The target is an RNA pyrophosphohydrolase from Verrucomicrobiae, or possibly one domain of it. The binding site centres on a strand running from Y64 to T71, with L45 and I46 on a nearby helix, F95 on another strand, and charged residues such as D44, D65, R70 and E91.

Target sequence: MASYRPNVAAIFRKPKNGRILIGQRNDFKGCWQFPQGGVDKGEDLIGALQREVEEEVGVPPNLYDIVACRTGYRYKFPKGHLKKGLWCGQEQTYFLCDYWGKKSDIKLDLHVREFATVQWIDPKEFELIWVPKFKRAVFKRVFKDFFGVKPKTRRKQKPVT

Starting minibinder, 63 residues: MKELEKLKKEAKKLGVTITTEIDEDGNLMLQMKKKKSSLAIFADFNEEKIETLREFIEYLAKK

Computed backbone of the complex, before any changes:
């Protein structure tokens, strides 16, 4: 029986302007994502969220408040992956977190560096081409559910500057 | 239903109030509040996920 690995993701939002934090993957510079990670055996979802956030962006729990949560975001791994044994994909729980810290409180190198850099963007600015194809349906749903917006679609030809 | 009502009683002992709504798609939405803190939990949670809801109650109770 195929199973979905539990996963958590953090949407940090600046309460004043609604901008959200996205990170550029260190291992694939064309991809941007939220802080996220798998839930370990026996680990609570909020515990996993707090651990992954601190590992990936260095933010302790006292600098944000979890204000909303939505689960059931599933994606399957690409077909070449399916032989780790147990997991056909991941089921993500997304947590909307109001961030109260400063820019200087974000630290990307306290552990193994996941993000090369981070940026705060308006949700309307997010582009689906920043996301691997197998995750794009989930990102569309997340942006609709949390922000009421549709991410920008990929451009077939891009002006060079 | 019994599980959710029991959970509401447990939460109230910790100062956390839980209200329920049905969203446009027919899914359960829970709103948890303690003083000036609140947490909205959307969709997909059913009675079988009561332990996950306890985790959220405890999170809010410590605020």
């Amino acid at each position: 029986m195929a199973s979905y690995r539990p996963n958590v993701a953090a949407i940090f939002r600046k309460p004043k302007n609604g901008r959200i934090l996205i990170g550029q993957r260190n291992d694939f510079k064309g991809c941007w994502q939220f802080p996220q990670g798998g839930v370990d055996k026996g680990e609570d979802l909020i515990g996993a969220l707090q651990r992954e956030v601190e590992e990936e962006v260095g933010v302790p729990p006292n600098l944000y408040d979890i204000v909303a949560c939505r689960t059931g975001y599933r994606y399957k791994f690409p077909k070449g992956h399916l032989k780790k044994g147990l997991w056909c994909g991941q089921e993500q729980t997304y947590f909307l977190c109001d961030y109260w810290g400063k820019k200087s409180d974000i630290k990307l190198d306290l552990h193994v560096r996941e993000f090369a850099t981070v940026q705060w963007i308006d949700p309307k600015e997010f582009e689906l081409i920043w996301v691997p194809k197998f995750k794009r349906a989930v990102f569309k749903r997340v942006f609709k559910d949390f922000f009421g917006v549709k991410p920008k679609t990929r451009r077939k030809q891009k002006p060079v500057t | 239903m019994k599980e959710l009502e029991k959970l509401k009683k447990e939460a109230k002992k910790l100062g956390v109030t839980i209200t329920t709504e049905i969203d446009e798609d027919g899914n359960l939405m829970l709103q948890m509040k303690k003083k000036k803190s609140s947490l909205a939990i959307f969709a997909d949670f059913n009675e079988e996920k009561i332990e996950t809801l306890r985790e959220f109650i405890e999170y809010l109770a410590k605020k």

The binder pairs its third strand with the target strand and lays its second helix against I46. Below, numbered positions belong to the binder, while names such as I46 belong to the target. The parent sequence is the best design so far. All structures and outcomes are computed, and none has been confirmed by experiment.

## Step 1

What follows from S to E at position 38, D to V at 44, K to T at 49 and Y to V at 59? The tyrosine rests on I46 and I66 and hydrogen-bonds to the I66 backbone, while the others have little or no target contact.

Prediction: The variant binds much worse, with no reliable placement on the target. Valine lacks tyrosine's reach and hydroxyl, which may contribute.

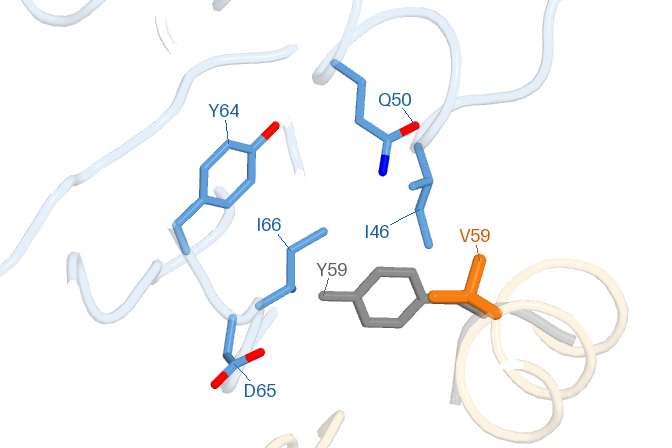
Y to V at position 59, overlaid on the parent's pose near I46 and I66, with the old side chain gray, the new one orange and target residues blue. Only one of the repeated predictions is pictured each time, with dashes for its possible hydrogen bonds; some don't hold up in repeat predictions, and the text doesn't count them.

## Step 2

What about L to F at position 39, A to S at 43, F to L at 56 and K to S at 63? Position 39 lies against I66, V67 and A68, 43 is free of the target, 56 meets I46, C69 and F95, and 63 forms a salt bridge with D65.

Prediction: Binding is worse, and the complex cannot be modelled with confidence. Crowding at 39 or removal of the charge at 63 could be responsible.

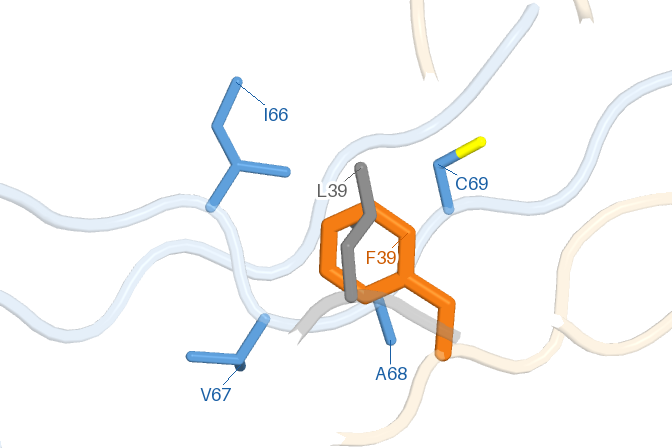
L to F at position 39, beside I66, V67 and A68.

## Step 3

How does the helix respond to E to P at position 55 and Y to K at 59? The glutamate sits near D44 and hydrogen-bonds to the backbone of L45 and I46, and the tyrosine covers I46 and I66.

Prediction: This pair binds much worse, again without a dependable pose. Proline tends to disrupt helices, and lysine is a poor cover for hydrophobic residues.

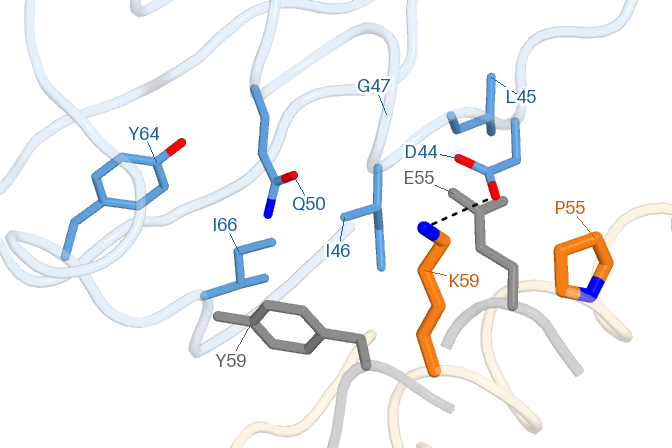
E to P at position 55 and Y to K at 59, near D44, L45, I46 and I66.

## Step 4

What happens with L to I at position 39 and E to K at 55? The leucine spans I66 to A68, and the glutamate's backbone bonds place it near the like charge of D44.

Prediction: The design binds better and becomes the parent sequence. Isoleucine touches only I66, and lysine only D44. Relieved repulsion or isoleucine's preference for strands may outweigh the lost contacts.

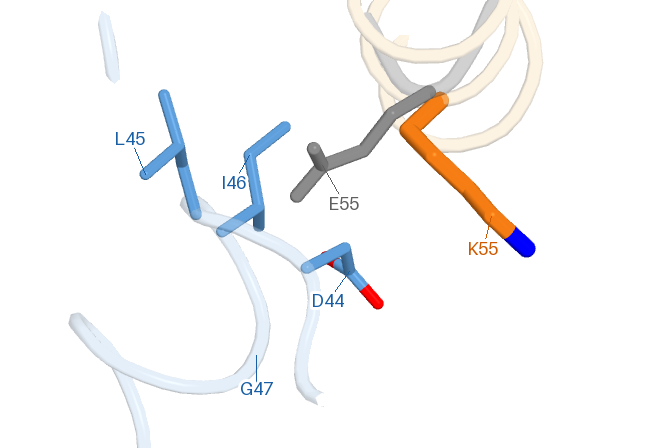
E to K at position 55, beside D44, L45 and I46.

## Step 5

What comes of S to I at position 38 and F to Y at 56? The serine grazes I66 and V67, and the phenylalanine contacts I46, C69 and F95.

Prediction: Binding is about the same, so the parent stays. Isoleucine skims A68, and tyrosine trades F95 for I66. The binder shifts, with positions 39 and 41 replacing 40 in backbone bonding to C69, apparently a comparable pairing.

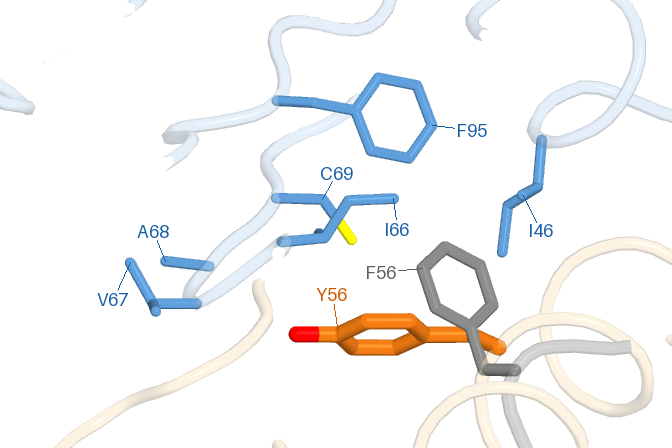
F to Y at position 56, among I46, I66, C69 and F95.

## Step 6

What if we combine I to V at position 41, F to H at 42, K to E at 55 and F to M at 56? Position 41 brushes C69, 42 bonds to the C69 backbone and leans on R70, 55 touches D44, and 56 meets I46, C69 and F95.

Prediction: Together they bind better, and all are carried forward. Valine settles against C69, histidine adds backbone pairing with T71, glutamate regains its bonds to L45 and I46, and methionine keeps the hydrophobic contacts. Closer strand pairing may help, though no mutation is isolated.

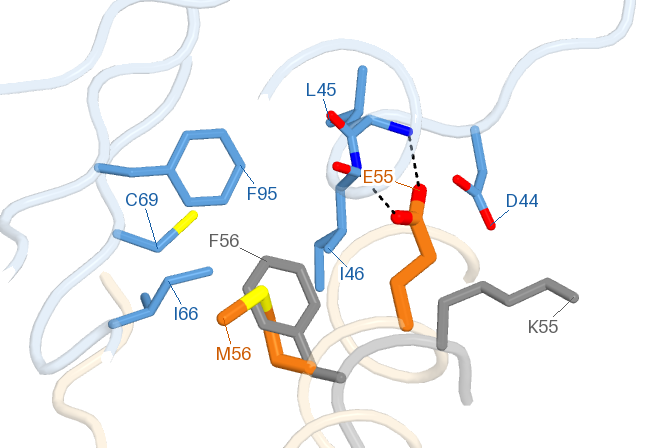
K to E at position 55 and F to M at 56, near D44, I46, C69 and F95.

## Step 7

Where do S to A at position 38, I to L at 39, A to V at 43 and Y to H at 59 lead? Positions 38 and 43 skim the target strand, 39 covers I66 to A68, and 59 holds I46 and I66.

Prediction: The result binds worse. The strand mutations preserve their contacts, but histidine at 59 reaches only I46. Losing the packing and hydrogen bond to I66 is the likeliest cost.

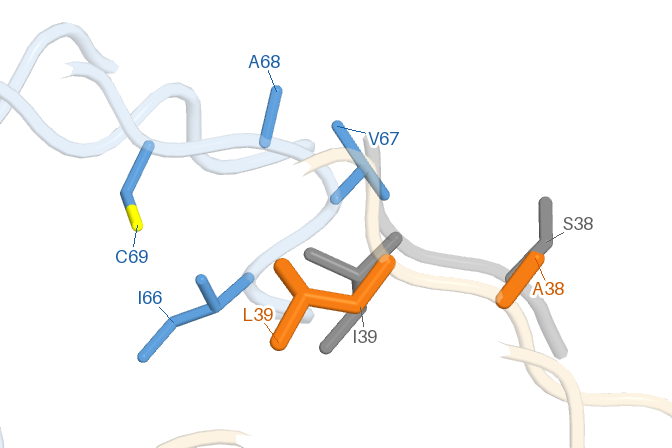
S to A at position 38 and I to L at 39, alongside I66, V67 and A68.

## Step 8

How do V to L at position 41 and H to P at 42 fare? The valine touches C69, while the histidine pairs with the backbone of C69 and T71 and rests on R70.

Prediction: They bind much worse. Contacts with the C69 and R70 residues persist, but the backbone bonds from 42 vanish, as does a salt bridge from 49 to E91. Proline has no amide hydrogen and probably breaks the strand pairing.

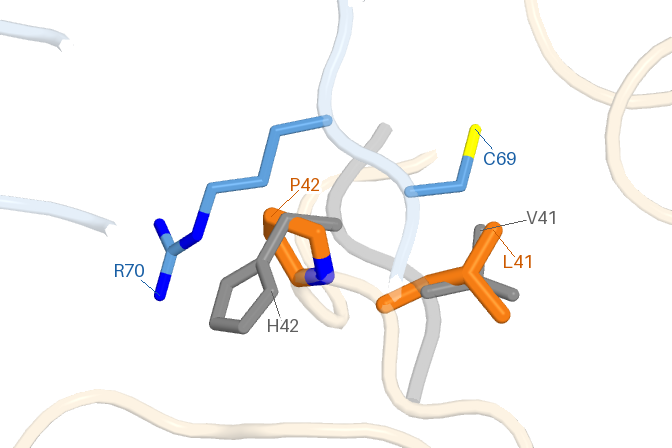
V to L at position 41 and H to P at 42, facing C69 and R70.

## Step 9

What about H to Y at position 42 and F to I at 45? The histidine engages C69, R70 and T71, whereas the phenylalanine has no lasting target contact.

Prediction: Binding is better, giving a new parent sequence. Tyrosine keeps C69 and R70 but loses the T71 bond, and isoleucine stays off the target. One like-charge approach is exchanged for another, so the contacts do not explain the gain.

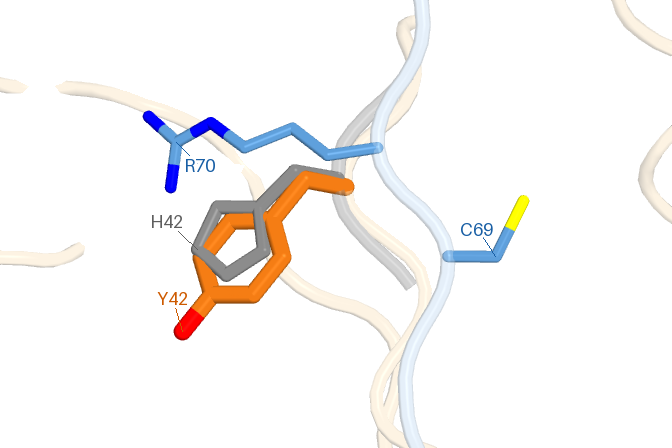
H to Y at position 42, next to C69 and R70.

## Step 10

What is the effect of N to Q at position 27, I to F at 39, V to I at 41 and M to F at 56? Position 27 grazes R70, 39 spans I66 to A68, 41 meets C69, and 56 meets I46, C69 and F95.

Prediction: This set binds much worse. Positions 27 and 41 lose touch with the target and 39 loses V67, although 56 adds L45. Several larger side chains together may hinder a close fit.

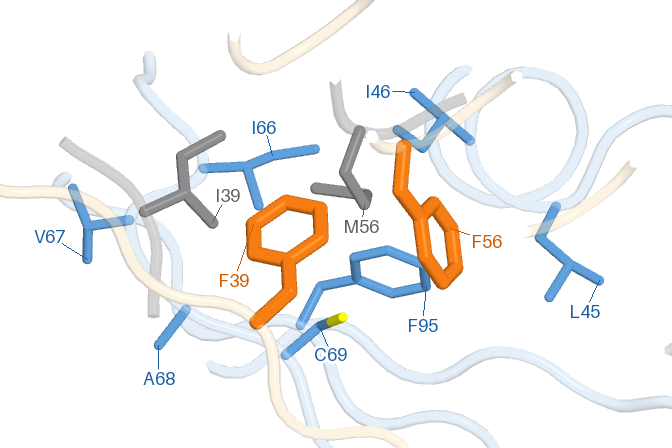
I to F at position 39 and M to F at 56, near I46, I66, C69 and F95.

## Step 11

What happens with D to E at position 23, Y to R at 42, E to K at 55 and M to F at 56? Position 23 brushes R70, 42 engages C69 and R70, 55 bonds to L45 and I46, and 56 contacts I46, C69 and F95.

Prediction: Binding is much worse. Position 23 leaves R70, 55 retains only D44, and 56 keeps its partners. Arginine gains a T71 backbone bond but sits beside positive R70. That repulsion is a plausible cause, since the lysine and phenylalanine both appear in an earlier parent.

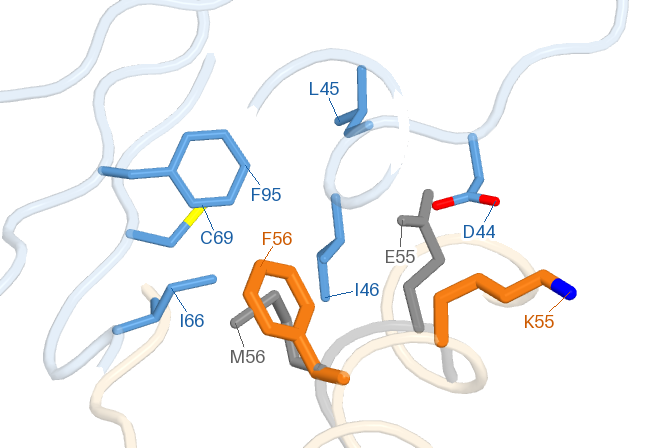
E to K at position 55 and M to F at 56, near D44, I46, C69 and F95.

## Step 12

How about T to S at position 20, A to I at 40, Y to Q at 42 and M to A at 56? Position 20 is clear of the target, 40 and 42 pair with its strand, and 56 covers I46, C69 and F95.

Prediction: The variant binds worse, despite intact pairing and a new salt bridge from 23 to R70. Alanine only grazes I46, probably leaving the hydrophobic patch underfilled.

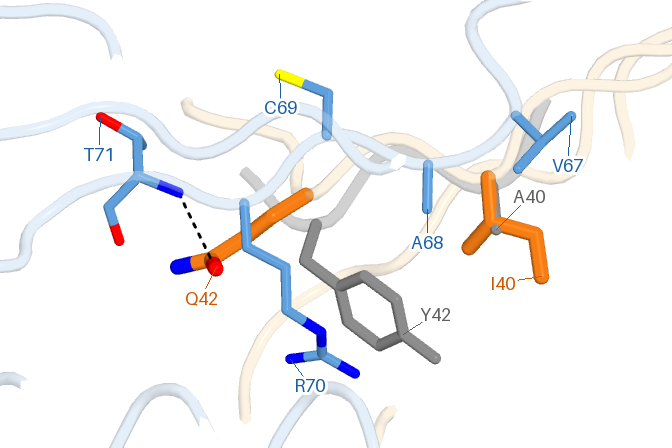
A to I at position 40 and Y to Q at 42, along V67 to T71.

## Step 13

What follows from Y to L at position 42 and K to D at 63? The tyrosine engages C69 and R70, and the lysine pairs with D65.

Prediction: These bind much worse. Leucine keeps the contacts at 42, but aspartate makes none, which points toward the charge reversal near D65.

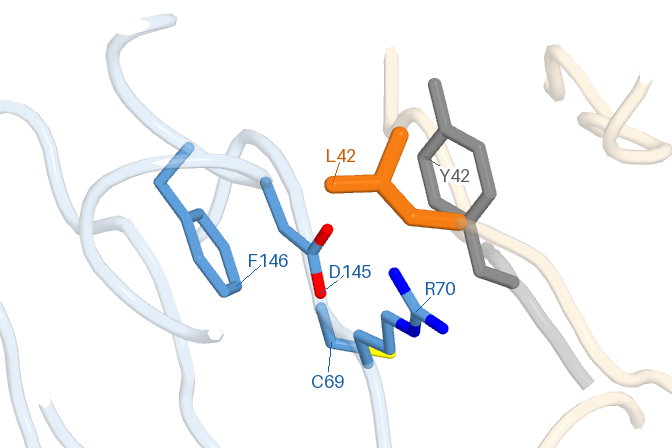
Y to L at position 42, with C69, R70, D145 and F146.

## Step 14

What do D to Y at position 23 and K to L at 49 do? The aspartate skims R70, while the lysine hydrogen-bonds to T71 and forms a salt bridge with E91.

Prediction: Binding is essentially unchanged, and the parent stays. Neither new side chain holds the target. The lysine's contacts may be dispensable, or offset by a new bond from position 44 to T71.

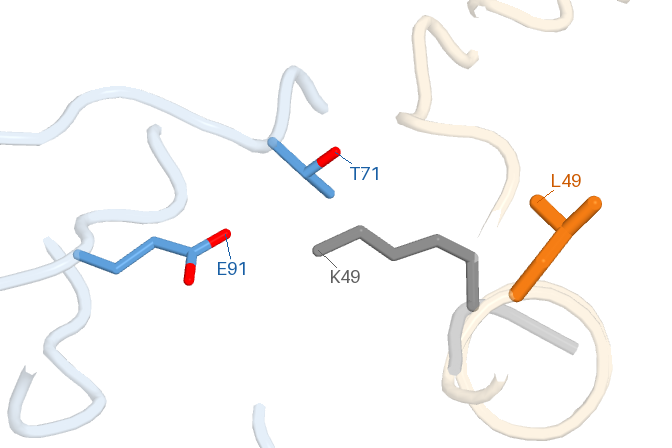
K to L at position 49, near T71 and E91.

## Step 15

What about S to L at position 38, I to F at 39, V to R at 41 and K to R at 63? The first three lie along I66 to C69, and the lysine pairs with D65.

Prediction: The design binds much worse and finds no trustworthy pose. Added bulk along the strand and a charge against C69 may obstruct pairing.

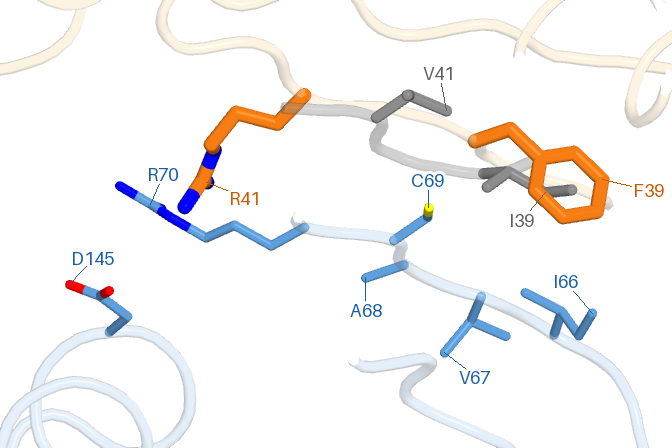
I to F at position 39 and V to R at 41, overlaid on the parent's pose beside I66 to R70.

## Step 16

How do I to M at position 39 and K to M at 63 compare with the parent? The isoleucine covers I66 to A68, and the lysine supplies the D65 salt bridge.

Prediction: They bind much worse. Position 39 keeps its partners and 63 still touches D65, now without a charge. The missing salt bridge is a likely factor, though methionine may also support the strand less well.

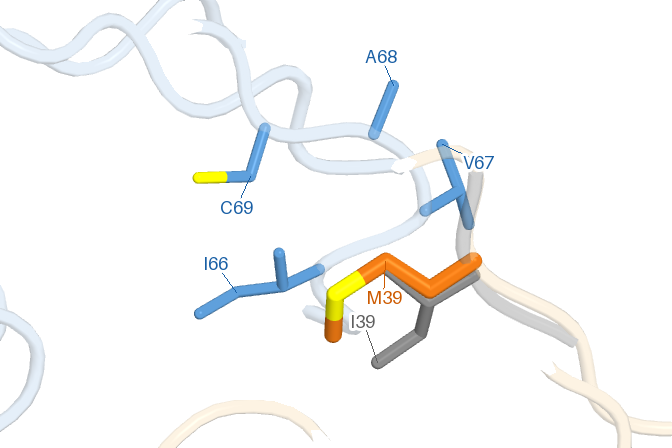
I to M at position 39, against I66, V67 and A68.

## Step 17

What comes of I to L at position 39 and V to I at 41? The old residues contact I66 to A68 and C69, respectively.

Prediction: Binding is much worse. The binder slides, putting 39 on D65 and 41 on I66 and V67, and 40 loses its backbone bonds. The slip may be costly, but both residues occur in the starting design, so their effect seems to depend on context.

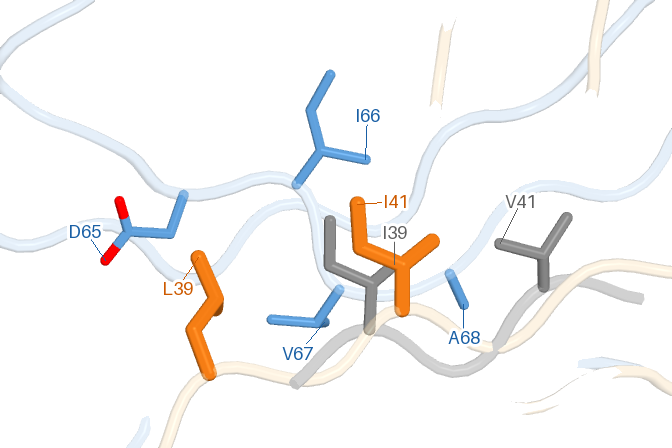
I to L at position 39 and V to I at 41, with the old binder overlaid on the new pose beside D65 to A68.

## Step 18

What happens with I to L at position 39, A to I at 40, Y to T at 42 and L to F at 53? Position 39 covers I66 to A68, 40 pairs with V67 and C69, 42 engages C69 and R70, and 53 makes no regular target contact.

Prediction: The combination binds better and becomes the parent sequence. Leucine gives up A68, 40 keeps its pairing, threonine adds a backbone bond to T71, and 53 remains off the target. Isoleucine and threonine, both branched near the backbone, may steady the strand.

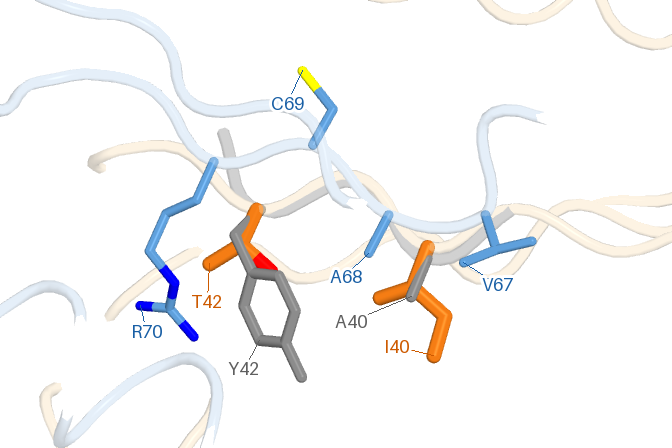
A to I at position 40 and Y to T at 42, opposite V67 to R70.

## Step 19

What about T to E at position 19, K to M at 49, T to V at 52 and I to V at 57? The lysine pairs with E91, 52 touches L45, and the others sit clear of the target.

Prediction: Binding stays about level, so these are not kept. Valine holds L45, while methionine loses E91. A new salt bridge from position 44 to R74 may compensate.

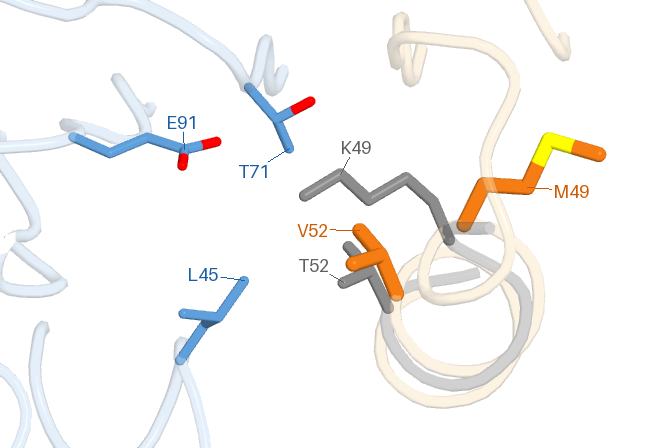
K to M at position 49 and T to V at 52, near L45, T71 and E91.

## The design and its target

The best design comes from step 18. It is predicted to bind much better than the start, with a confidently modelled interface.

Final sequence: MKELEKLKKEAKKLGVTITTEIDEDGNLMLQMKKKKSSLIVTADINEEKIETFREMIEYLAKK

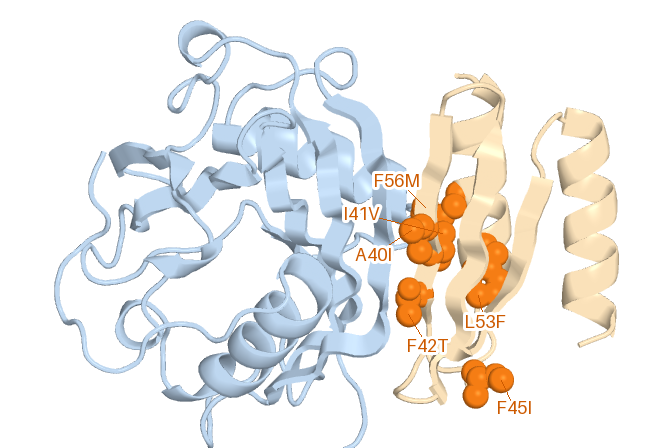
The final complex, with the target pale blue, the binder pale orange and side chains that differ from the start as orange spheres.

The predictions favor a binder strand whose positions 40 and 42 pair with the backbone of V67, C69 and T71. Isoleucine and threonine serve there in the best design, with valine at 41 against C69 and leucine or isoleucine at 39. Variants with phenylalanine at 39, or proline or arginine at 42, all fare poorly.

On the helix, they favor a sizeable hydrophobic residue such as methionine at 56, covering I46, C69 and F95, and tyrosine at 59 against I46 and I66. Alanine at 56 and proline at 55 are best avoided. Glutamate at 55 can bond to the backbone of L45 and I46 despite nearby D44, although lysine also appears in an improved design.

Every variant that replaces tyrosine at 59, or the lysine at 63 that pairs with D65, is predicted to bind worse, whereas the salt bridge from 49 to E91 seems optional. Because mutations always come in groups, these preferences remain inferences.